Q: What surface of the target does the binder cover?

A: The target is an archaeal tRNA(Phe) 7-((3-amino-3-carboxypropyl)-4-demethylwyosine(37)-N(4))-methyltransferase. The 64-residue minibinder covers part of its first helix, several strands and the neighbouring loops. Every structure and outcome here is a computed prediction, with no binding measured.

Q: The target sequence is: MKNFDLQKKLCLEKLYKPDKSRKGDVDKPIIKLIDQINSLDDYYTTSSCSGRIYLLTEADEKPDVKWLYVSHEKVNVKNIINVLKEKLPNQRIWLRQENMILHVACRTIDDANIMLKIARDIGFRRSGIIADSNIIIVEICSTEKMDVPISDKGKLLVDENYIKFIVKIANEKFSKGRNKLNKFEEEVKKIS

The starting binder is: EEIKVYALNINGFHFTFTDKTLKSEFGARMIRRMLSRALGDGPLEDLTPEQLKAYAEKYQDFFR

Folding the sequences together gives this model.
């Protein structure tokens, strides 16, 4: 790709700006993996999220969704319950759990296939190559997620015992995804 | 040449792209999909490239 090195340089300058007030936005659990990938001559990251558990309200207009709670770690159910004790909006509230998603720009298709094979072998089954004449990207993601409506029209649809149960399930799915992220980090270290 | 880079963070979902990416239909579709995932599956598929650019400029620096 003619502009790979320039695009990498410019993207990484935005990612690693010396202004510390902006640097802290990449979520902590994926920072080491991002640094490892970006140290490789033939790769750089274009997107990352280590995984989230969150409460989301539907918006009347996109993209004005409202996030009532977000965590990049396992959740104590008390924190969810405390948020839900306040006056609830009329809009539907969802409890959602997502695992890692990562986009890696690659210099060549062969480089992308190396990264894709690692991701799929670990269990990131929805991973694939996205390419046009300008950029080659490996999208790394898994199928595990949770998306449960819990409130509508200002009223909880479920009781506290059910909330405890779905938070437990969300935490279990989250831990499984973090294990895959850690395994992926180990395998990326082997690329030279 | 002038390559503008957008860097966005939406609740810990961080991504970057260039204005060259926005100029192609394929690149714009990829960016819409990434934004939708970052926002929690908000449908952004009906936004024009100009609307996507305006949206990216609104969130250009790391989200606070």
């Amino acid at each position: 790709m003619k502009n790979f090195d320039l695009q990498k340089k410019l993207c990484l300058e935005k990612l690693y700006k010396p202004d510390k007030s902006r640097k802290g936005d990449v979520d902590k659990p994926i920072i080491k993996l991002i640094d490892q990938i970006n140290s490789l001559d033939d790769y750089y990251t274009t997107s990352s999220c280590s995984g989230r558990i969150y409460l989301l309200t539907e918006a009347d207009e996109k993209p004005d969704v409202k996030w009532l709670y977000v965590s990049h770690e396992k959740v104590n159910v008390k924190n969810i319950i405390n948020v839900l004790k306040e006056k609830l909006p009329n809009q539907r509230i969802w409890l959602r759990q997502e695992n890692m998603i990562l986009h890696v720009a690659c210099r060549t298709i062969d480089d992308a296939n190396i990264m894709l094979k690692i991701a799929r072998d670990i269990g990131f089954r929805r991973s694939g190559i996205i390419a046009d004449s300008n950029i080659i990207i490996v999208e790394i993601c898994s199928t595990e997620k949770m998306d449960v409506p819990i409130s509508d029209k200002g009223k909880l649809l479920v009781d506290e015992n059910y909330i405890k149960f779905i938070v437990k399930i969300a935490n279990e799915k989250f831990s499984k995804g973090r294990n895959k992220l850690n395994k992926f980090e180990e395998e990326v270290k082997k690329i030279s | 040449e002038e390559i503008k880079v957008y860097a966005l963070n939406i609740n810990g979902f961080h991504f970057t792209f260039t204005d060259k990416t926005l100029k192609s239909e394929f690149g714009a579709r990829m960016i819409r999909r990434m934004l939708s995932r970052a926002l929690g599956d908000g449908p952004l598929e009906d936004l024009t490239p100009e609307q996507l650019k305006a949206y990216a400029e609104k969130y250009q620096d790391f989200f606070r």

Each mutant alters the binder of the best design so far. Are leucine 39 to phenylalanine and phenylalanine 62 to leucine likely to hurt the interaction?

A: No, predicted binding stays about the same. In the binder's second helix, Leu39 grazes the target's Leu56, Val65 and Trp67, while the replacement ring rests on its Pro63. Near the binder's tail end, position 62 gives up a faint contact with target Asp25.

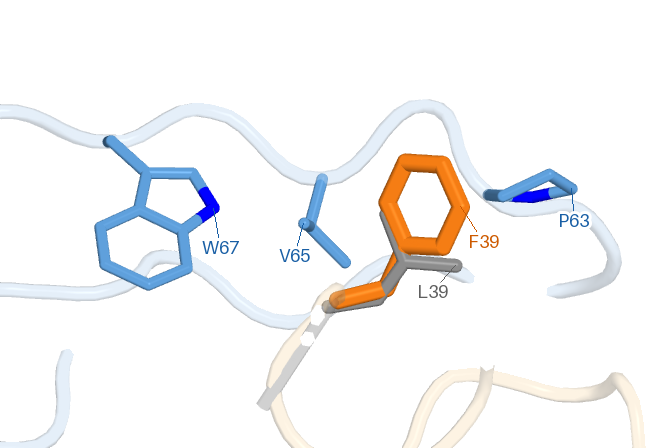
Leucine 39 to phenylalanine beside target Pro63, Val65 and Trp67, with the old side chain gray, the new orange and target residues blue. In every panel, a dashed line is a polar contact in that particular model; only those that persist from model to model count as bonds in the text.

Q: How do valine 5 to serine and arginine 37 to histidine rate for affinity?

A: Null, by prediction. In the binder's first strand, Ser5 trades packing on target Cys11 for a hydrogen bond to the backbone of target Leu10. The shorter His37 still meets target Ile101 but lacks the salt bridge to Glu139. Gains and losses may cancel.

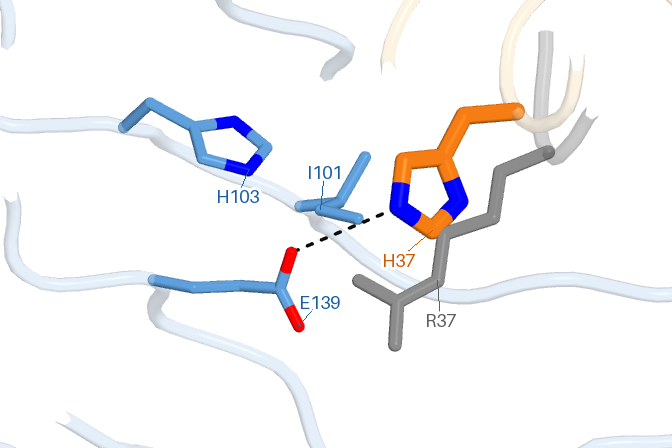
Arginine 37 to histidine near target Ile101, His103 and Glu139.

Q: Does alanine 38 to valine with leucine 39 to alanine at least match the best design so far?

A: No, it is predicted to fall short, and its placement is uncertain. The binder's Ala38 backbone originally hydrogen-bonds to target Arg52. Branched valine might crowd that spot and suits a helix less well, but either mutation could be responsible.

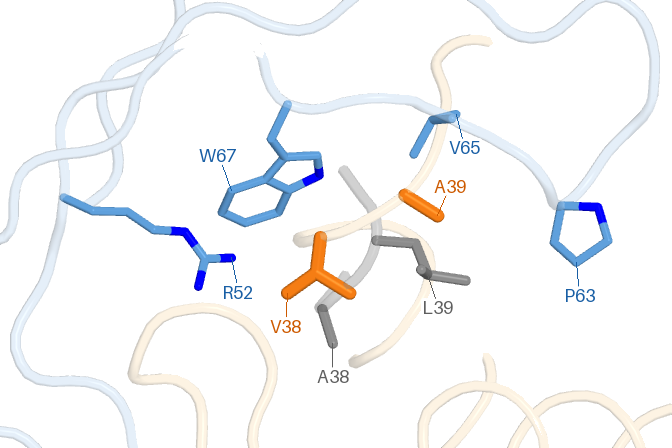
Alanine 38 to valine and leucine 39 to alanine near target Arg52, Val65 and Trp67.

Q: Would histidine 14 to leucine and phenylalanine 15 to glutamine hurt?

A: Yes, predicted binding is far worse, with no reliable docking arrangement. Both sit in the binder's second strand, where His14 pairs backbones with target Ser48 and touches Leu15 and Val26, and Phe15 lies against target Ser47. Losing both rings may unsettle that pairing.

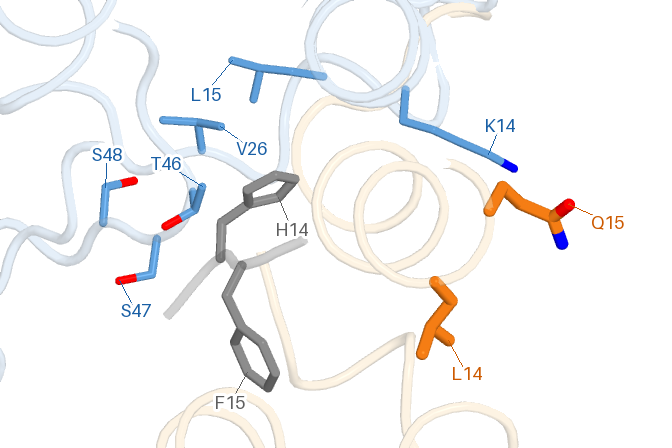
Histidine 14 to leucine and phenylalanine 15 to glutamine, overlaid on the earlier pose, near target Leu15, Val26, Ser47 and Ser48.

Q: How would you rate phenylalanine 26 to glycine with arginine 33 to methionine?

A: Null for predicted affinity. The binder's second helix loses ring packing on target Ile130, Ala131 and Asp132, though Gly26 hydrogen-bonds through its backbone to the last. Neutral Met33 forfeits a salt bridge to target Glu139. New contacts with target Gln7 may compensate.

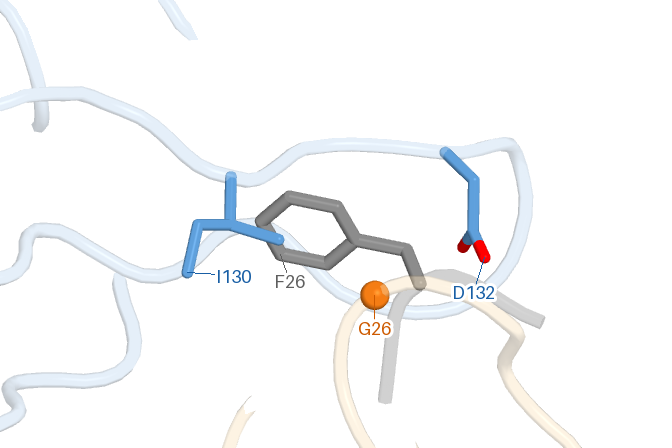
Phenylalanine 26 to glycine near target Ile130 and Asp132, with the old binder overlaid on the new pose.

Q: Does leucine 39 to tyrosine with phenylalanine 62 to tyrosine hold up against the best design so far?

A: Yes, it roughly matches it in predicted binding, without replacing it. The binder's Tyr39 packs more fully than leucine, against target Lys62, Val65 and Trp67, while its Tyr62 finds no lasting partner. Position 39 apparently has room for a ring but little need for one.

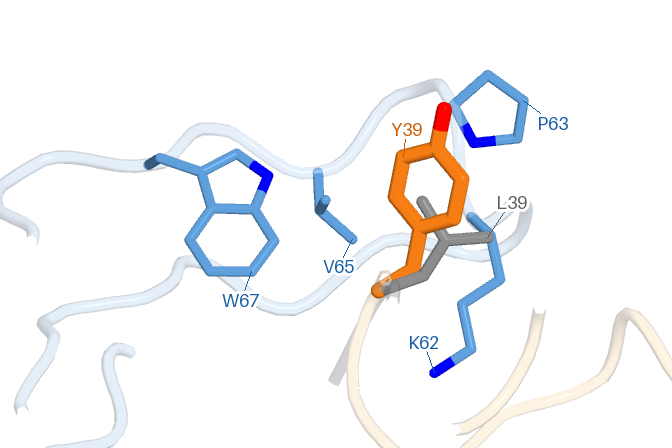
Leucine 39 to tyrosine among target Lys62, Pro63, Val65 and Trp67.

Q: Are threonine 16 to serine and arginine 33 to tyrosine likely to do harm?

A: No, the modelled interaction is about unchanged. The binder's Ser16 keeps the backbone pairing with target Thr46, which needs no methyl group. Its Tyr33 replaces the salt bridge to target Glu139 with a hydrogen bond and packing.

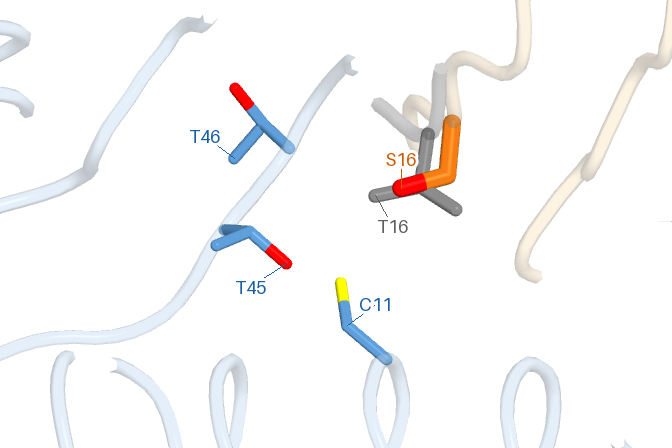
Threonine 16 to serine near target Cys11, Thr45 and Thr46.

Q: Are lysine 20 to serine and phenylalanine 63 to tyrosine positive, negative or null?

A: Null, the prediction suggests. In the binder's first helix, position 20 loses only a glancing contact with target Asn3. In the tail, position 63 goes from brushing target Asp25 to resting on Gly24.

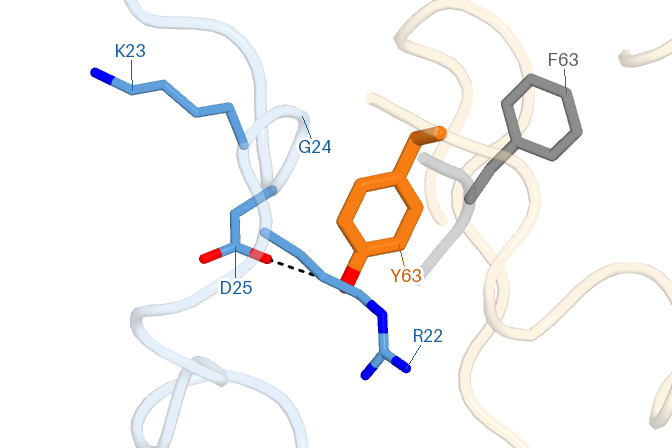
Phenylalanine 63 to tyrosine beside target Gly24 and Asp25.

Q: Does phenylalanine 62 to histidine with phenylalanine 63 to arginine measure up to the best design so far?

A: Yes, it is predicted to surpass it, and both mutations carry forward. The contacts explain little: both phenylalanines skim target Asp25, whereas the binder's His62 has no stable partner and its Arg63 only skims target Lys14 and Asp25. A polar, more positive tail may suit that acidic residue.

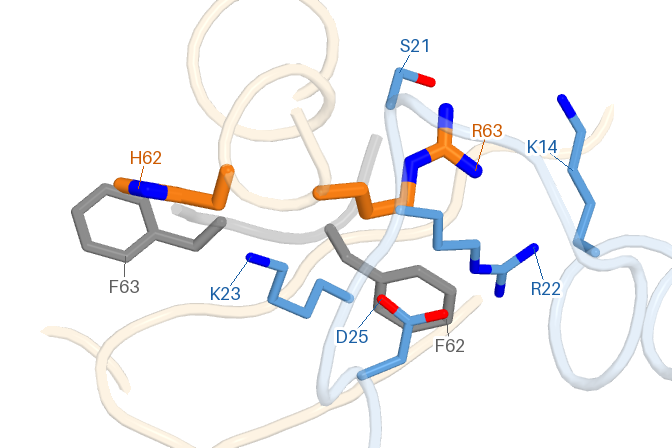
Phenylalanine 62 to histidine and phenylalanine 63 to arginine near target Lys14 and Asp25, with the old binder overlaid on the new pose.

Q: Would methionine 30 to arginine and methionine 34 to arginine hurt?

A: No, they are predicted to help, and both are kept. On the binder's second helix, the arginines preserve the methionines' packing, Arg30 against target Ile137 and Arg34 against target Ser47 and His103. Arg34 adds a hydrogen bond to target Thr46. A long stem with a polar tip seems to suit this surface, though neither mutation appears alone.

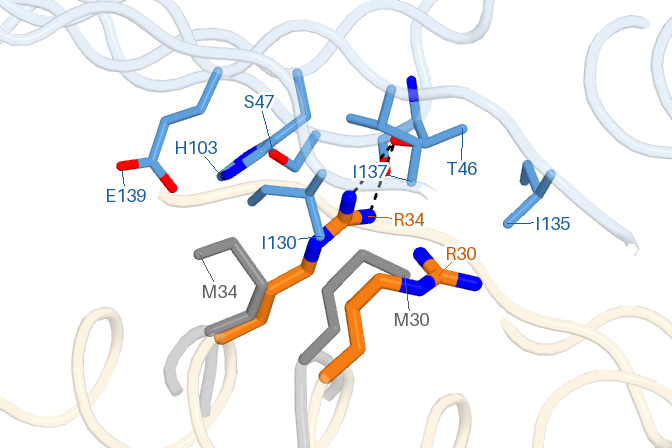
Methionine 30 to arginine and methionine 34 to arginine near target Thr46, Ser47, His103 and Ile137.

Q: How do asparagine 11 to glutamine and leucine 44 to lysine rate?

A: Positive for predicted affinity, making this the best design so far. In the turn between the binder's strands, Gln11 retains packing on target Trp67 and a backbone hydrogen bond to His72. At loop position 44, neither the outgoing leucine nor lysine holds a target contact. The contacts leave the gain unexplained.

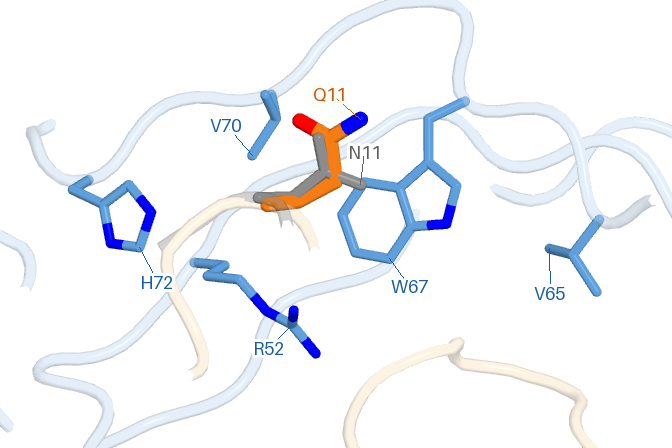
Asparagine 11 to glutamine near target Trp67 and His72.

Q: Is glycine 12 to threonine with tyrosine 59 to leucine at least as good?

A: No, it falls far short in the prediction. The binder's Gly12 lies in the turn, close to target Asp27, Ser48, Cys49 and His72. Threonine hydrogen-bonds to Asp27 and His72, but the binder's Ile10 and Phe13 lose hold of target Arg52, suggesting a displaced turn. Leu59, in the binder's third helix, loses a light touch on target Pro63 and could also contribute.

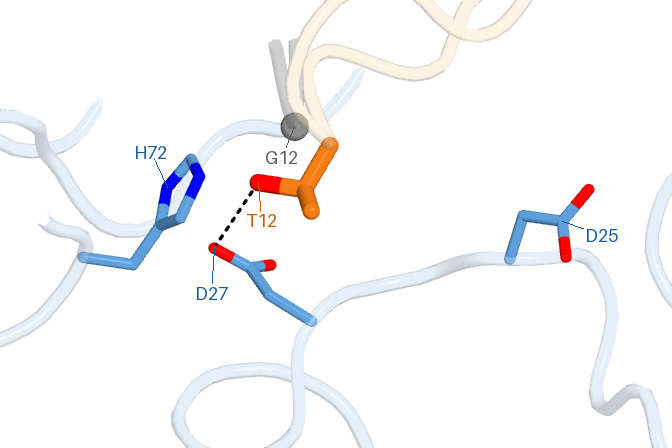
Glycine 12 to threonine near target Asp25, Asp27 and His72.

Q: Are histidine 14 to asparagine and threonine 21 to methionine likely to hurt?

A: Yes, predicted binding worsens. The binder's smaller Asn14 keeps its pairing with target Ser48 and contact with Val26, but loses histidine's packing on Asp25. In the first helix, Met21 reaches target Ile135 where threonine had no partner, yet the pair still does worse.

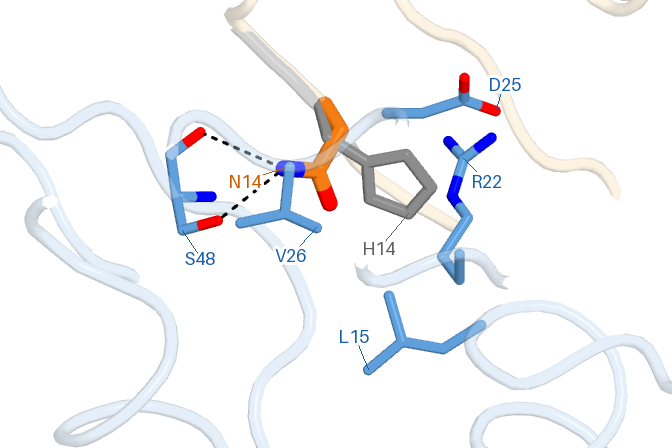
Histidine 14 to asparagine near target Asp25, Val26 and Ser48.

Q: How would you rate threonine 16 to isoleucine with threonine 21 to methionine?

A: Negative for predicted affinity. The binder's Ile16 keeps the pairing with target Thr46 and adds hydrophobic contact with Cys11 and Leu15, while its Met21 merely grazes the target. The binder's Ile3 and Val5 lose target Leu6 and Cys11 respectively, so the new packing may displace the old.

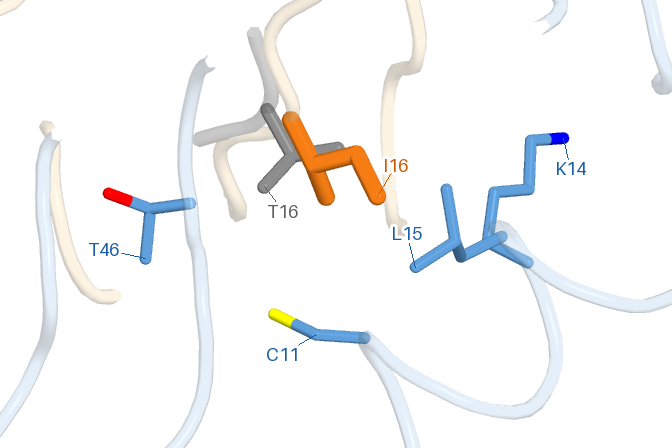
Threonine 16 to isoleucine near target Cys11, Leu15 and Thr46.

Q: Does threonine 16 to isoleucine with arginine 63 to phenylalanine reach the best design so far?

A: Yes, it about matches it in predicted binding, without replacing it. The binder's Ile16 makes the same trade again. Its Arg63, by now salt-bridged to target Asp25, gives way to a ring against target Leu15, Ile30, Ile31 and Ile34. That packing may offset losses, or Met21 may have caused the previous decline.

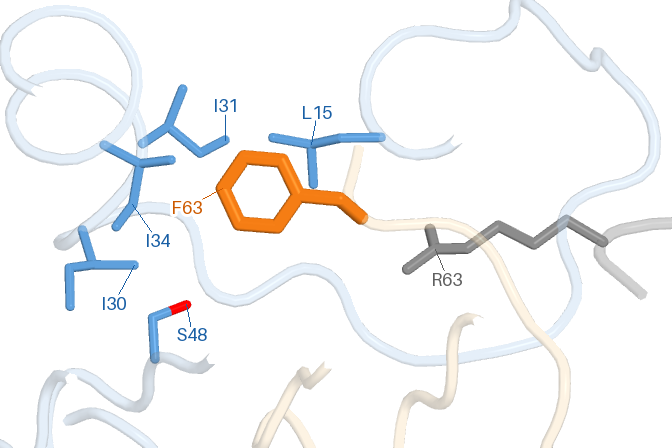
Arginine 63 to phenylalanine near target Leu15, Ile30, Ile31 and Ile34, with the old binder overlaid on the new pose.

Q: Which design is best overall?

A: The one carrying Gln11, Arg30, Arg34, Lys44, His62 and Arg63. Its predicted binding is far better than the starting binder's, with a confidently modelled interface.

Its sequence is: EEIKVYALNIQGFHFTFTDKTLKSEFGARRIRRRLSRALGDGPKEDLTPEQLKAYAEKYQDHRR

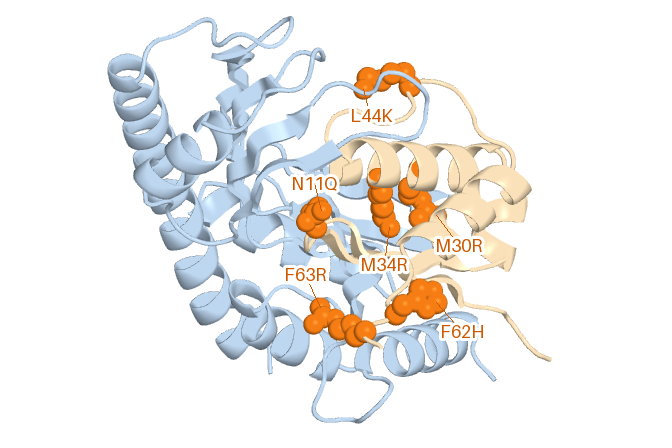
The whole final complex, with the target pale blue, the binder pale orange and side chains that differ from the start as orange spheres.

Q: What does this target want from a binder?

A: The predictions favor a strand pairing through binder positions 14 and 16 with target Ser48 and Thr46, with rings at 13, 14 and 15. The binder's Ile3 and Val5 cover the target's first helix, and its Ile10, Arg37 and Ala38 backbones hold target Arg52. They also favor arginines at binder positions 30 and 34, glutamine at 11 with lysine at 44, and a polar tail near target Asp25, though each gain comes from a pair. Binder positions 26, 33 and 39 appear tolerant.

With the same caveat about pairs, the predictions argue against enlarging the binder's Gly12 or Ala38, replacing its His14, Phe15 or Tyr59, or putting methionine at 21. Extra contacts seem to offer little when they disturb existing ones.